# Mutating a nanobody against an AlpA family phage regulatory protein

The target was an AlpA family phage regulatory protein from Actinomycetes.

Target sequence: MMYEDLGNLRMLARYLVGPAEISKLLGVEANTVNVWKVRHADFPKPVRRLRSGDVWDVREIEAWAKSTGRQILAGHIPDVKSE

Starting nanobody, numbered sequentially along the chain: QVQLVESGGGLVQAGGSLRLSCAVSGRTFDTLIMGWFRQAPGKEREFVATIFWSSGNELYADSVKGRFTISRDTAKNMVFLQMNSLKIEDTALYYCAVGKGISYPGLRDPSGYDYWGQGTQVTVSS

Predicted starting complex, target first:
């Protein structure tokens, strides 16, 4: 594994969120993300589904929240502007 | 930096089909979205479609839903636009674009995209 590949993996990993992180980001109850997965056809597909829970790219969650008029409460996308 | 090269444009009769391709190279590992915009003479650049690189989720302008399909080949770093049932009003210069999520605008806005190709012309005749 090249050092560049490991660095890229660590940078990309900063974008990954599960239901708990999404609930905090959007100011909703912990179970609400599971409800959205079932009831909202427009809710983003996860980038990966694990037996322990689904994983999303937070940038996609924030874009969905903005497009549907939802407030984003917690953080922003990690700072990668130096690229 | 990212470089984009569009291809597949041309002249086609109304009701026909074309497939556009966009080859993407450079620093692409953190790509959020790859999309297509179009610009007719004297008009603003208009959103057509975008695809989220990791999830594969697709977003379309209302004017092209059901007629155009965006897709991607992640192994080759390519994005495609299949255009069916073409109309005269689809005539435009079509641009491929890459966004990394650096700014926080809507995905239908050109300002959400950081790198652009030079465009490929699509001309739909009667």
């Amino acid at each position: 594994m090249m050092y560049e590949d490991l660095g890229n993996l660590r940078m990309l990993a900063r974008y990954l969120v599960g239901p708990a992180e999404i609930s905090k980001l959007l100011g909703v109850e912990a179970n609400t993300v599971n409800v959205w997965k079932v009831r909202h056809a427009d809710f983003p597909k996860p980038v990966r589904r694990l037996r322990s829970g689904d994983v999303w790219d937070v940038r996609e969650i924030e874009a969905w929240a903005k497009s549907t008029g939802r407030q984003i409460l917690a953080g922003h996308i990690p700072d990668v502007k130096s690229e | 930096q990212v470089q984009l090269v569009e291809s597949g444009g041309g002249l086609v009769q109304a009701g026909g089909s074309l497939r556009l391709s966009c080859a993407v190279s450079g620093r692409t590992f953190d790509t959020l979205i790859m999309g297509w915009f179009r610009q007719a003479p004297g008009k603003e650049r208009e959103f057509v479609a975008t695809i989220f690189w990791s999830s594969g989720n697709e977003l379309y302008a209302d004017s092209v839903k059901g007629r155009f399909t965006i897709s991607r080949d992640t192994a080759k770093n390519m994005v495609f636009l299949q255009m069916n049932s073409l109309k005269i009003e689809d005539t435009a210069l079509y641009y491929c674009a890459v966004g990394k999520g650096i700014s926080y605008p809507g995905l239908r806005d050109p300002s959400g995209y950081d790198y652009w190709g030079q465009g490929t012309q699509v001309t739909v005749s009667s």

Every structure and effect on binding described here is a prediction, presumably a reasonable guess, and none was measured.

1. The first candidate combined R27K in the binder's CDR1 loop with S55Q in CDR2. R27 had grazed the target's M11 and E83, while S55 had hydrogen-bonded to its E60. Compared with the starting design, this was predicted to be a far weaker binder, and it was dropped. It could not be placed on the target reliably. Glutamine may have been too long to reproduce serine's hydrogen bond, though R27K could also have contributed.

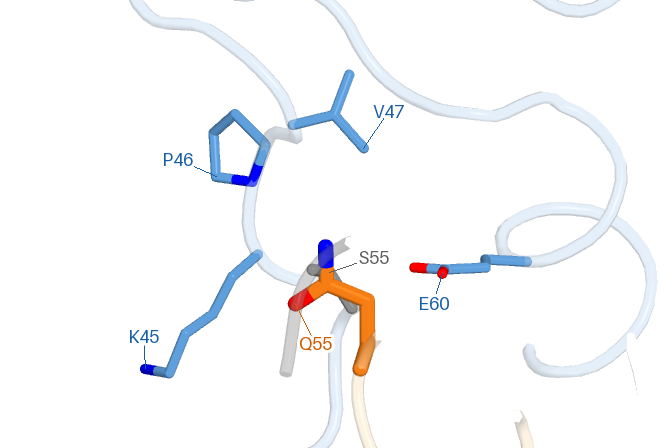
S55Q near target K45, P46, V47 and E60, with the old side chain gray, the new one orange and target residues blue. Only one of the repeated predictions is pictured each time, with dashes for its possible hydrogen bonds; the description keeps to bonds found in a majority of the models.

2. I33A shortened a CDR1 residue that had no lasting contact with the target. Modelling suggested that it enhanced recognition, and the candidate became the best design so far. A33 made no steady contact either, but the binder shifted: L32 now packed against target E60, P105 met target E62, and Y104 gained a hydrogen bond to target K66. The smaller side chain probably acted indirectly, letting the loops settle differently.

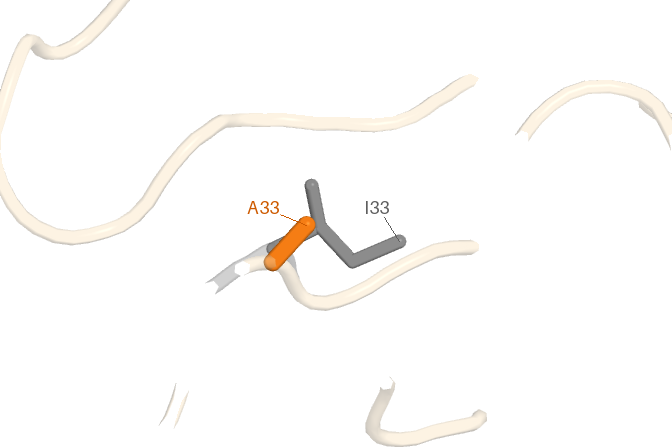
I33A, with no target residue near enough to draw.

3. F52W and S54M enlarged two CDR2 residues. F52 had rested against the target's E60 and A63, and S54 had just brushed its V47. With these mutations, the nanobody was expected to bind far worse, so the pair was set aside. W52 kept the same partners and M54 reached target V47 and D57, but the pose moved. Binder N57 lost its hydrogen bond to target E60, and CDR3 lost packing against target E62 and K81. The added bulk may have displaced neighbouring contacts.

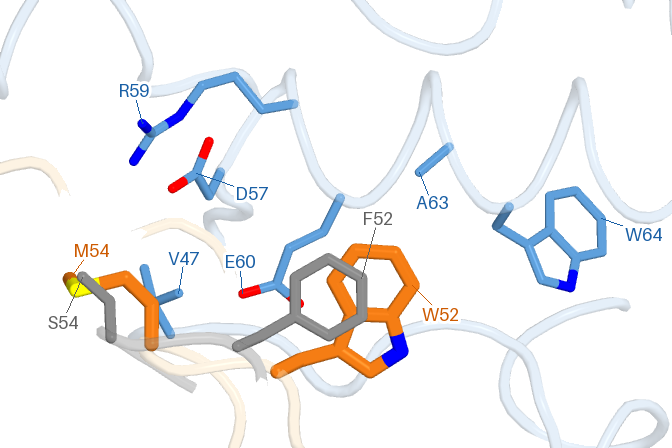
F52W and S54M beside target V47, D57, R59, E60, A63 and W64.

4. T28I in CDR1 was paired with I102P in CDR3. T28 had no regular partner, and I102 had lightly touched target I77. Built from the I33A design, this candidate was predicted to be the weaker binder of the two and was not kept. P102 lay against target D79 and K81, while in the shifted pose Y104 left target K81 and P105 left target E62. Proline restricts the backbone and may have bent the loop unfavorably.

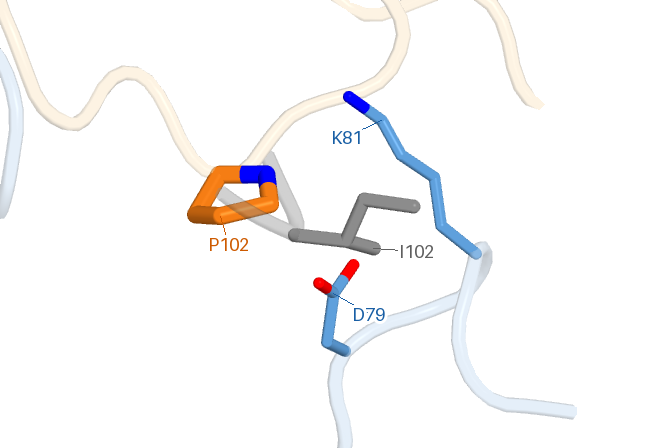
I102P beside target D79 and K81.

5. L32H in CDR1 came with N57W in CDR2. L32 had packed against the target's R59 and E60, and N57 had lain against its K45 and E60, hydrogen-bonding to the latter. The prediction was that the pair greatly hindered recognition, and it was discarded. No dependable pose emerged. Either a more polar residue at 32 or a bulky ring in place of the small amide at 57 could plausibly have disturbed the fit around target E60.

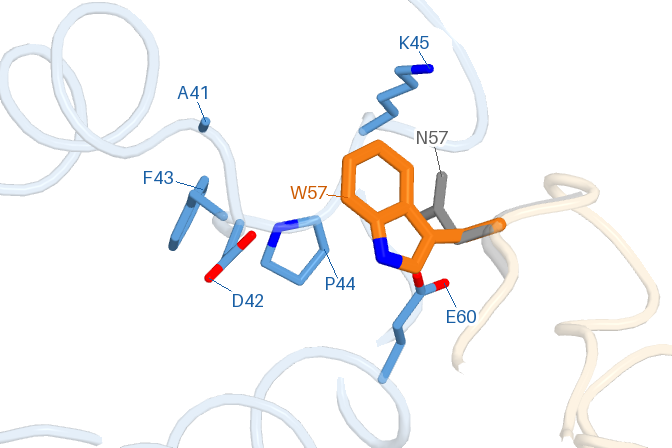
N57W, laid onto the earlier design's pose, near target P44, K45 and E60.

6. G101D and G106Y gave side chains to two CDR3 glycines. The backbone of G101 had hydrogen-bonded to target H76, and G106 had skimmed target K66. The nanobody ended up with far worse computed binding, so both glycines stayed. D101 formed a salt bridge with target K81, while Y106 found no steady partner. Binder I102 and S103 gained contacts, but Y104 lost interactions with target K66 and K81. The loop may have needed glycine's conformational freedom more than a salt bridge.

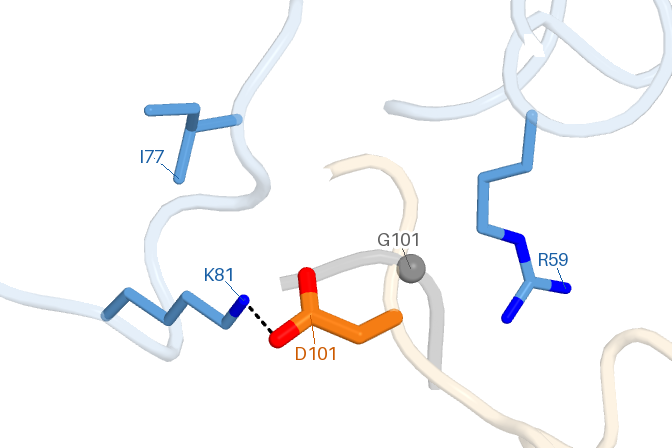
G101D beside target R59, I77 and K81.

7. F52W was next tried alone, replacing the ring that sat against target E60 and A63. Made from the best design so far, it was predicted to be a much weaker binder and was rejected. It had no trustworthy pose, perhaps because tryptophan's larger ring system did not fit against this target helix. F52W alone could therefore have accounted for the outcome of candidate 3.

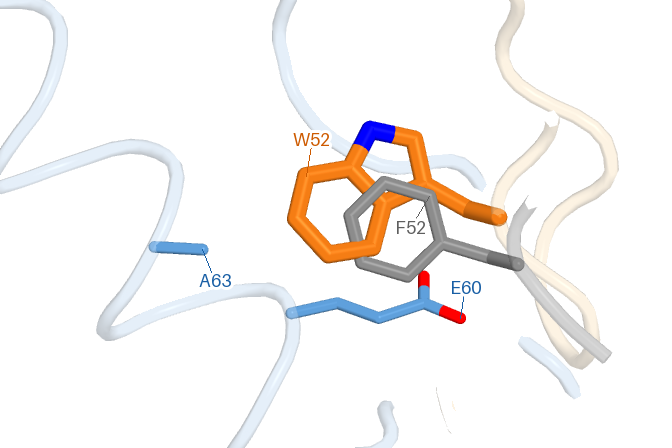
F52W beside target E60 and A63.

8. T31I changed a CDR1 residue that had only grazed target R59. Modelling indicated that it severely hindered recognition, and threonine was retained. I31 grazed the same residue, but the binder moved, losing the hydrogen bond from Y104 to target K66 and the packing of P105 against target E62. The local contacts did not explain this; threonine's hydroxyl may have helped shape CDR1.

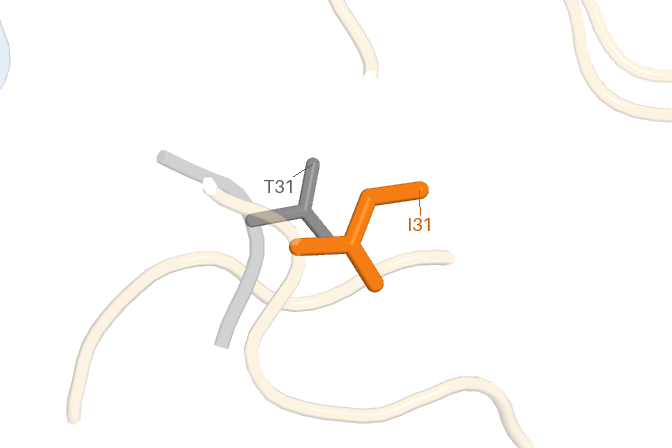
T31I, with no target residue within drawing distance.

9. S55H in CDR2 was combined with G101M in CDR3. S55 had hydrogen-bonded to target E60, and the G101 backbone to target H76. As for this pair, the nanobody was predicted to bind far worse, and neither mutation was kept. Its position on the target was uncertain. Both sites may have needed a small residue, which would agree with candidates 1 and 6, although neither site was mutated alone.

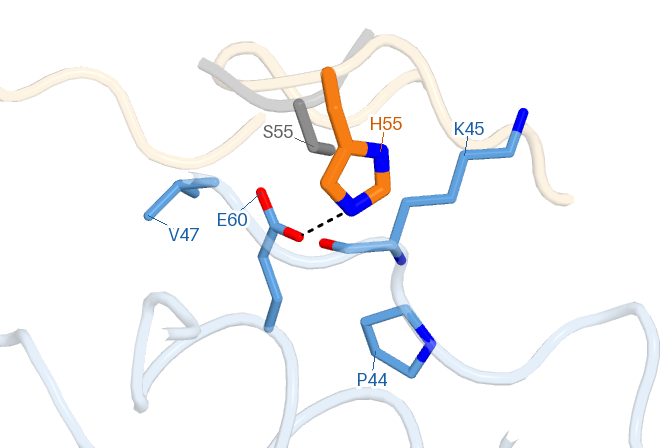
S55H near target P44, K45, V47 and E60.

10. F29R in CDR1 accompanied G106P in CDR3. F29 had nestled against N8, M11 and L12 on a target helix, and G106 had lightly met target K66. This candidate was computed to be a far weaker binder than the best design so far and went no further. No reliable complex was obtained. A charged arginine probably suited that largely hydrophobic patch poorly, and proline could separately have strained CDR3.

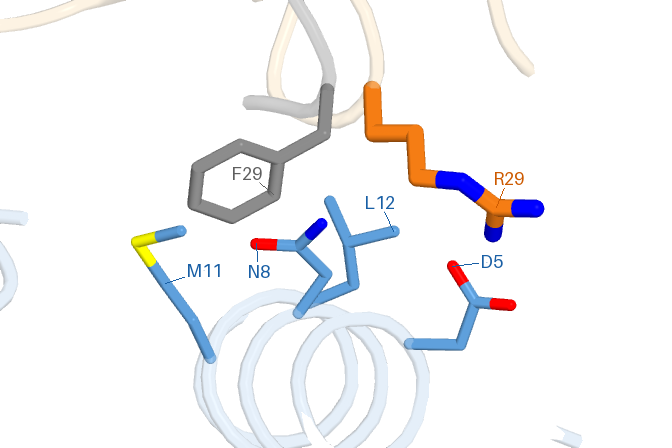
F29R near target D5, N8, M11 and L12.

11. F29L and P105T altered the same two loops. F29 had covered target N8, M11 and L12, while P105 had packed against target E62, K66 and I77. The calculation suggested that the pair greatly impaired recognition, leaving the I33A design in place. There was no credible pose to inspect. Leucine is hydrophobic but may have covered too little of the helix, or CDR3 may have missed proline's rigidity.

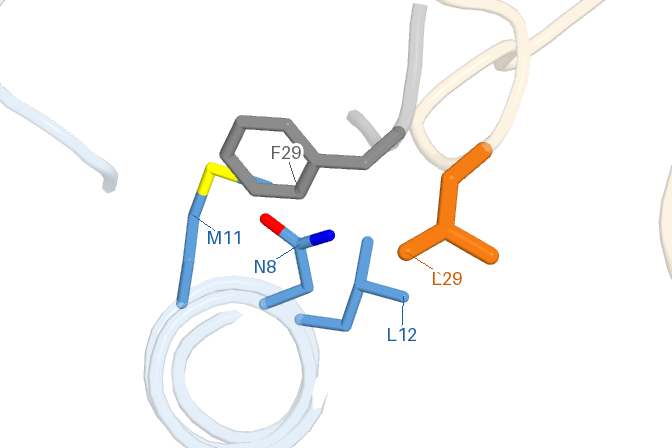
F29L near target N8, M11 and L12.

12. T28I and S54M, each seen earlier with another partner, were now combined. T28 had made no steady contact, and S54 had brushed target V47. With this pair, the nanobody was expected to bind better, and it became the best design so far. I28 still had no partner, whereas M54 packed against target V47 and D57. The pose shifted, bringing I102 against target R59 and K66 while Y104 lost interactions with target K66 and K81, so those were apparently dispensable. Methionine's longer nonpolar reach was a plausible benefit, but neither mutation was isolated.

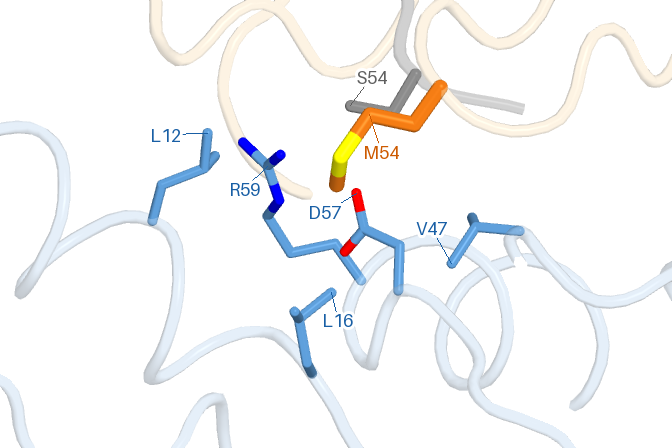
S54M beside target L12, L16, V47, D57 and R59.

13. D30T in CDR1 and F52Y in CDR2 came next. D30 had hydrogen-bonded through its backbone to target R59, and F52 had rested on target E60. Built from candidate 12, this was predicted to be by far the weaker binder and was dropped. Both interactions survived, T30 added packing against target M11 and Y15, and Y104 regained packing against target K66, so the contacts did not explain the result. Losing a negative charge near target R59, or burying tyrosine's hydroxyl, might have been costly.

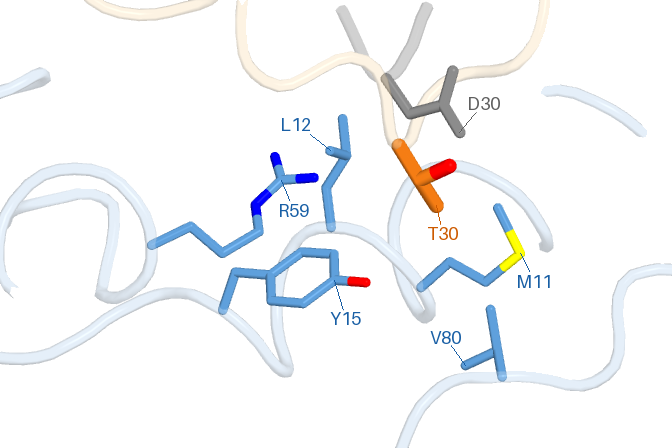
D30T beside target M11, L12, Y15, R59 and V80.

14. M54I and N57D both altered CDR2. M54 had packed against target V47 and D57, and binder N57 had hydrogen-bonded to target E60 and the backbone of target K45. Modelling suggested that the pair strongly hindered recognition, and it was not adopted. The binder could not be positioned with confidence. Aspartate lacks asparagine's hydrogen-bond donor and probably repelled target E60, while branched isoleucine may have lacked methionine's reach.

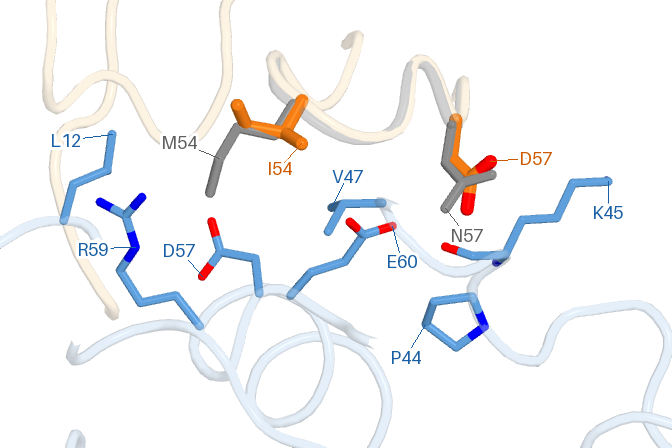
N57D and M54I, laid onto the earlier design's pose, near target K45, V47, D57 and E60.

15. F29W in CDR1 was paired with G112D in CDR3. In the best design so far, F29 had touched target N8 and M11, and G112 had no lasting contact. The nanobody ended up with better predicted binding, and both mutations were carried forward. W29 covered target L12 as well as N8 and M11, while D112 had no steady partner. Y104 gained packing against target E62 and I77, and I102 left target R59 and K66. A broader aromatic surface may have suited the helix, though an indirect contribution from D112 could not be excluded.

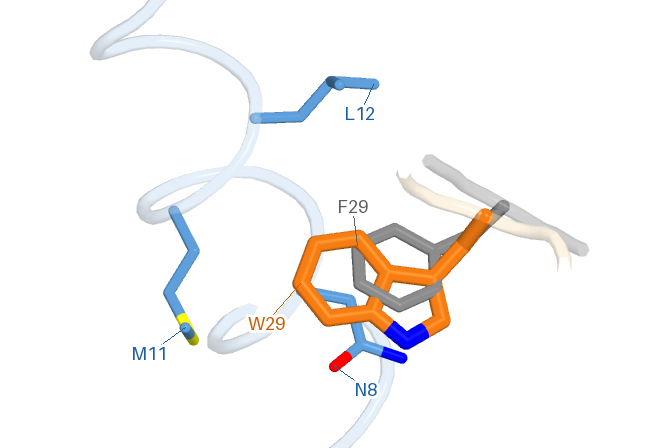
F29W beside target N8, M11 and L12.

16. T31I and F52W were revisited together. T31 had grazed target R59, and F52 had sat against target E60 and A63. Made from candidate 15, this variant was computed to be a much weaker binder and was discarded. It yielded no convincing pose. Each mutation had been unfavorable alone, and the intervening changes had apparently not made room for the pair.

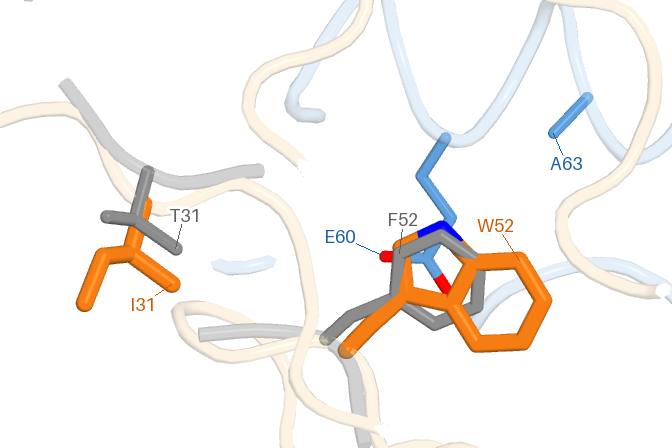
F52W and T31I, with target E60 and A63.

17. I102P was tried by itself, at a CDR3 residue in light contact with target I77. The prediction was that it hindered recognition, so isoleucine stayed. P102 only brushed target E62, Y104 lost its packing against target E62 and I77, and F52 came away from target A63. Together with candidate 4, this suggested that a residue with little direct contact could matter through loop shape.

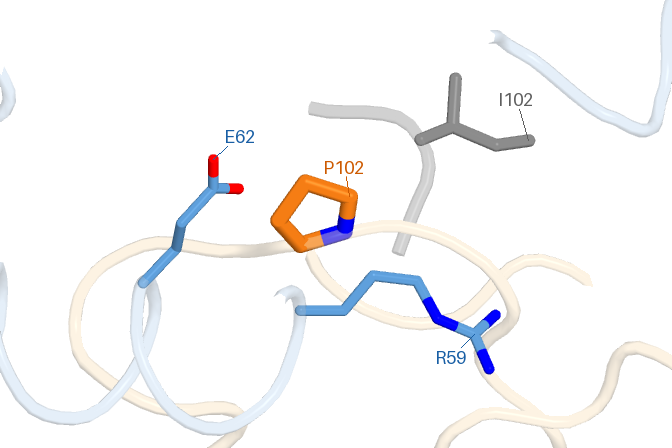
I102P near target R59 and E62, with the old binder laid onto the new pose.

18. G99R put a long, charged side chain on a CDR3 glycine that had no steady target contact. With this mutation, the nanobody was predicted to bind far worse, and glycine was kept. R99 found no regular partner either. Binder R27 gained contact with target S82, while L32 lost its packing against target E60. Arginine may have crowded the binder's own loops, but the contacts gave little explanation for so large an effect.

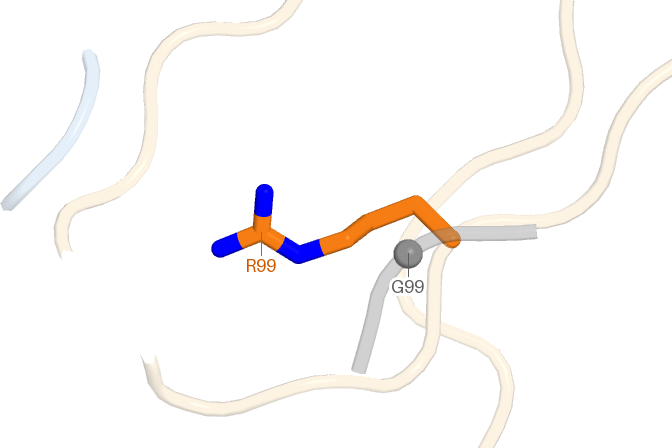
G99R, with no target residue close enough to show.

The best design overall was candidate 15, carrying T28I, F29W, I33A, S54M and G112D. It was predicted to bind far better than the starting nanobody, with moderate confidence in its modelled interface.

Final sequence: QVQLVESGGGLVQAGGSLRLSCAVSGRIWDTLAMGWFRQAPGKEREFVATIFWMSGNELYADSVKGRFTISRDTAKNMVFLQMNSLKIEDTALYYCAVGKGISYPGLRDPSDYDYWGQGTQVTVSS

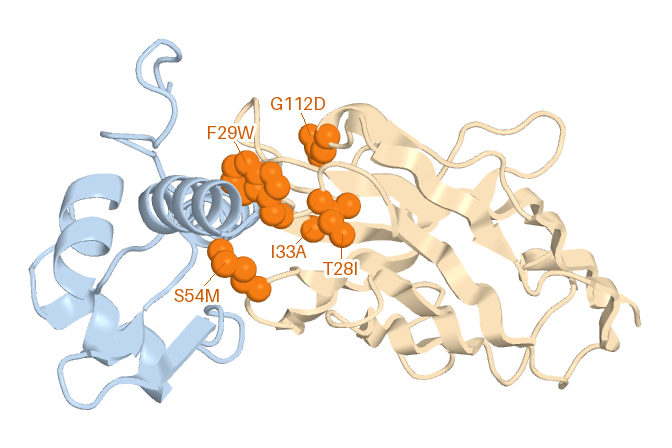
The whole final complex, with the target pale blue, the binder pale orange and side chains that differ from the start as orange spheres.

For this target, the predictions favored substantial nonpolar side chains at two binder positions: aromatic W29 against target N8, M11 and L12, and flexible M54 against target L12, L16, V47 and D57. Each arrived with a second mutation, so their individual benefits remained inferences.

Along the target helix running from R59 to K66, the predictions favored keeping the original residues. The backbones of binder D30 and K100 hydrogen-bonded to target R59, and the small, neutral donors S55 and N57 bonded to target E60. Hydrophobic L32, F52 and L107 together covered target R59, E60 and A63. The binder's aromatic Y104 packed among target E62, I72, G75 and I77, with hydrogen bonds to K66 and I77. Behind these contacts, small residues were preferred: alanine at binder position 33 and glycine at 99.

The clearest mutations to avoid were F52W, T31I, I102P and G99R, each predicted to weaken binding alone. Paired mutations argued more tentatively against arginine or leucine at 29, tyrosine at 52, larger residues at 55, bulk or negative charge at 57, and replacing G101 or G106. Extra contacts alone did not ensure better predicted binding, and the favored designs appeared to add packing while preserving the hydrogen bonds around target R59 and E60.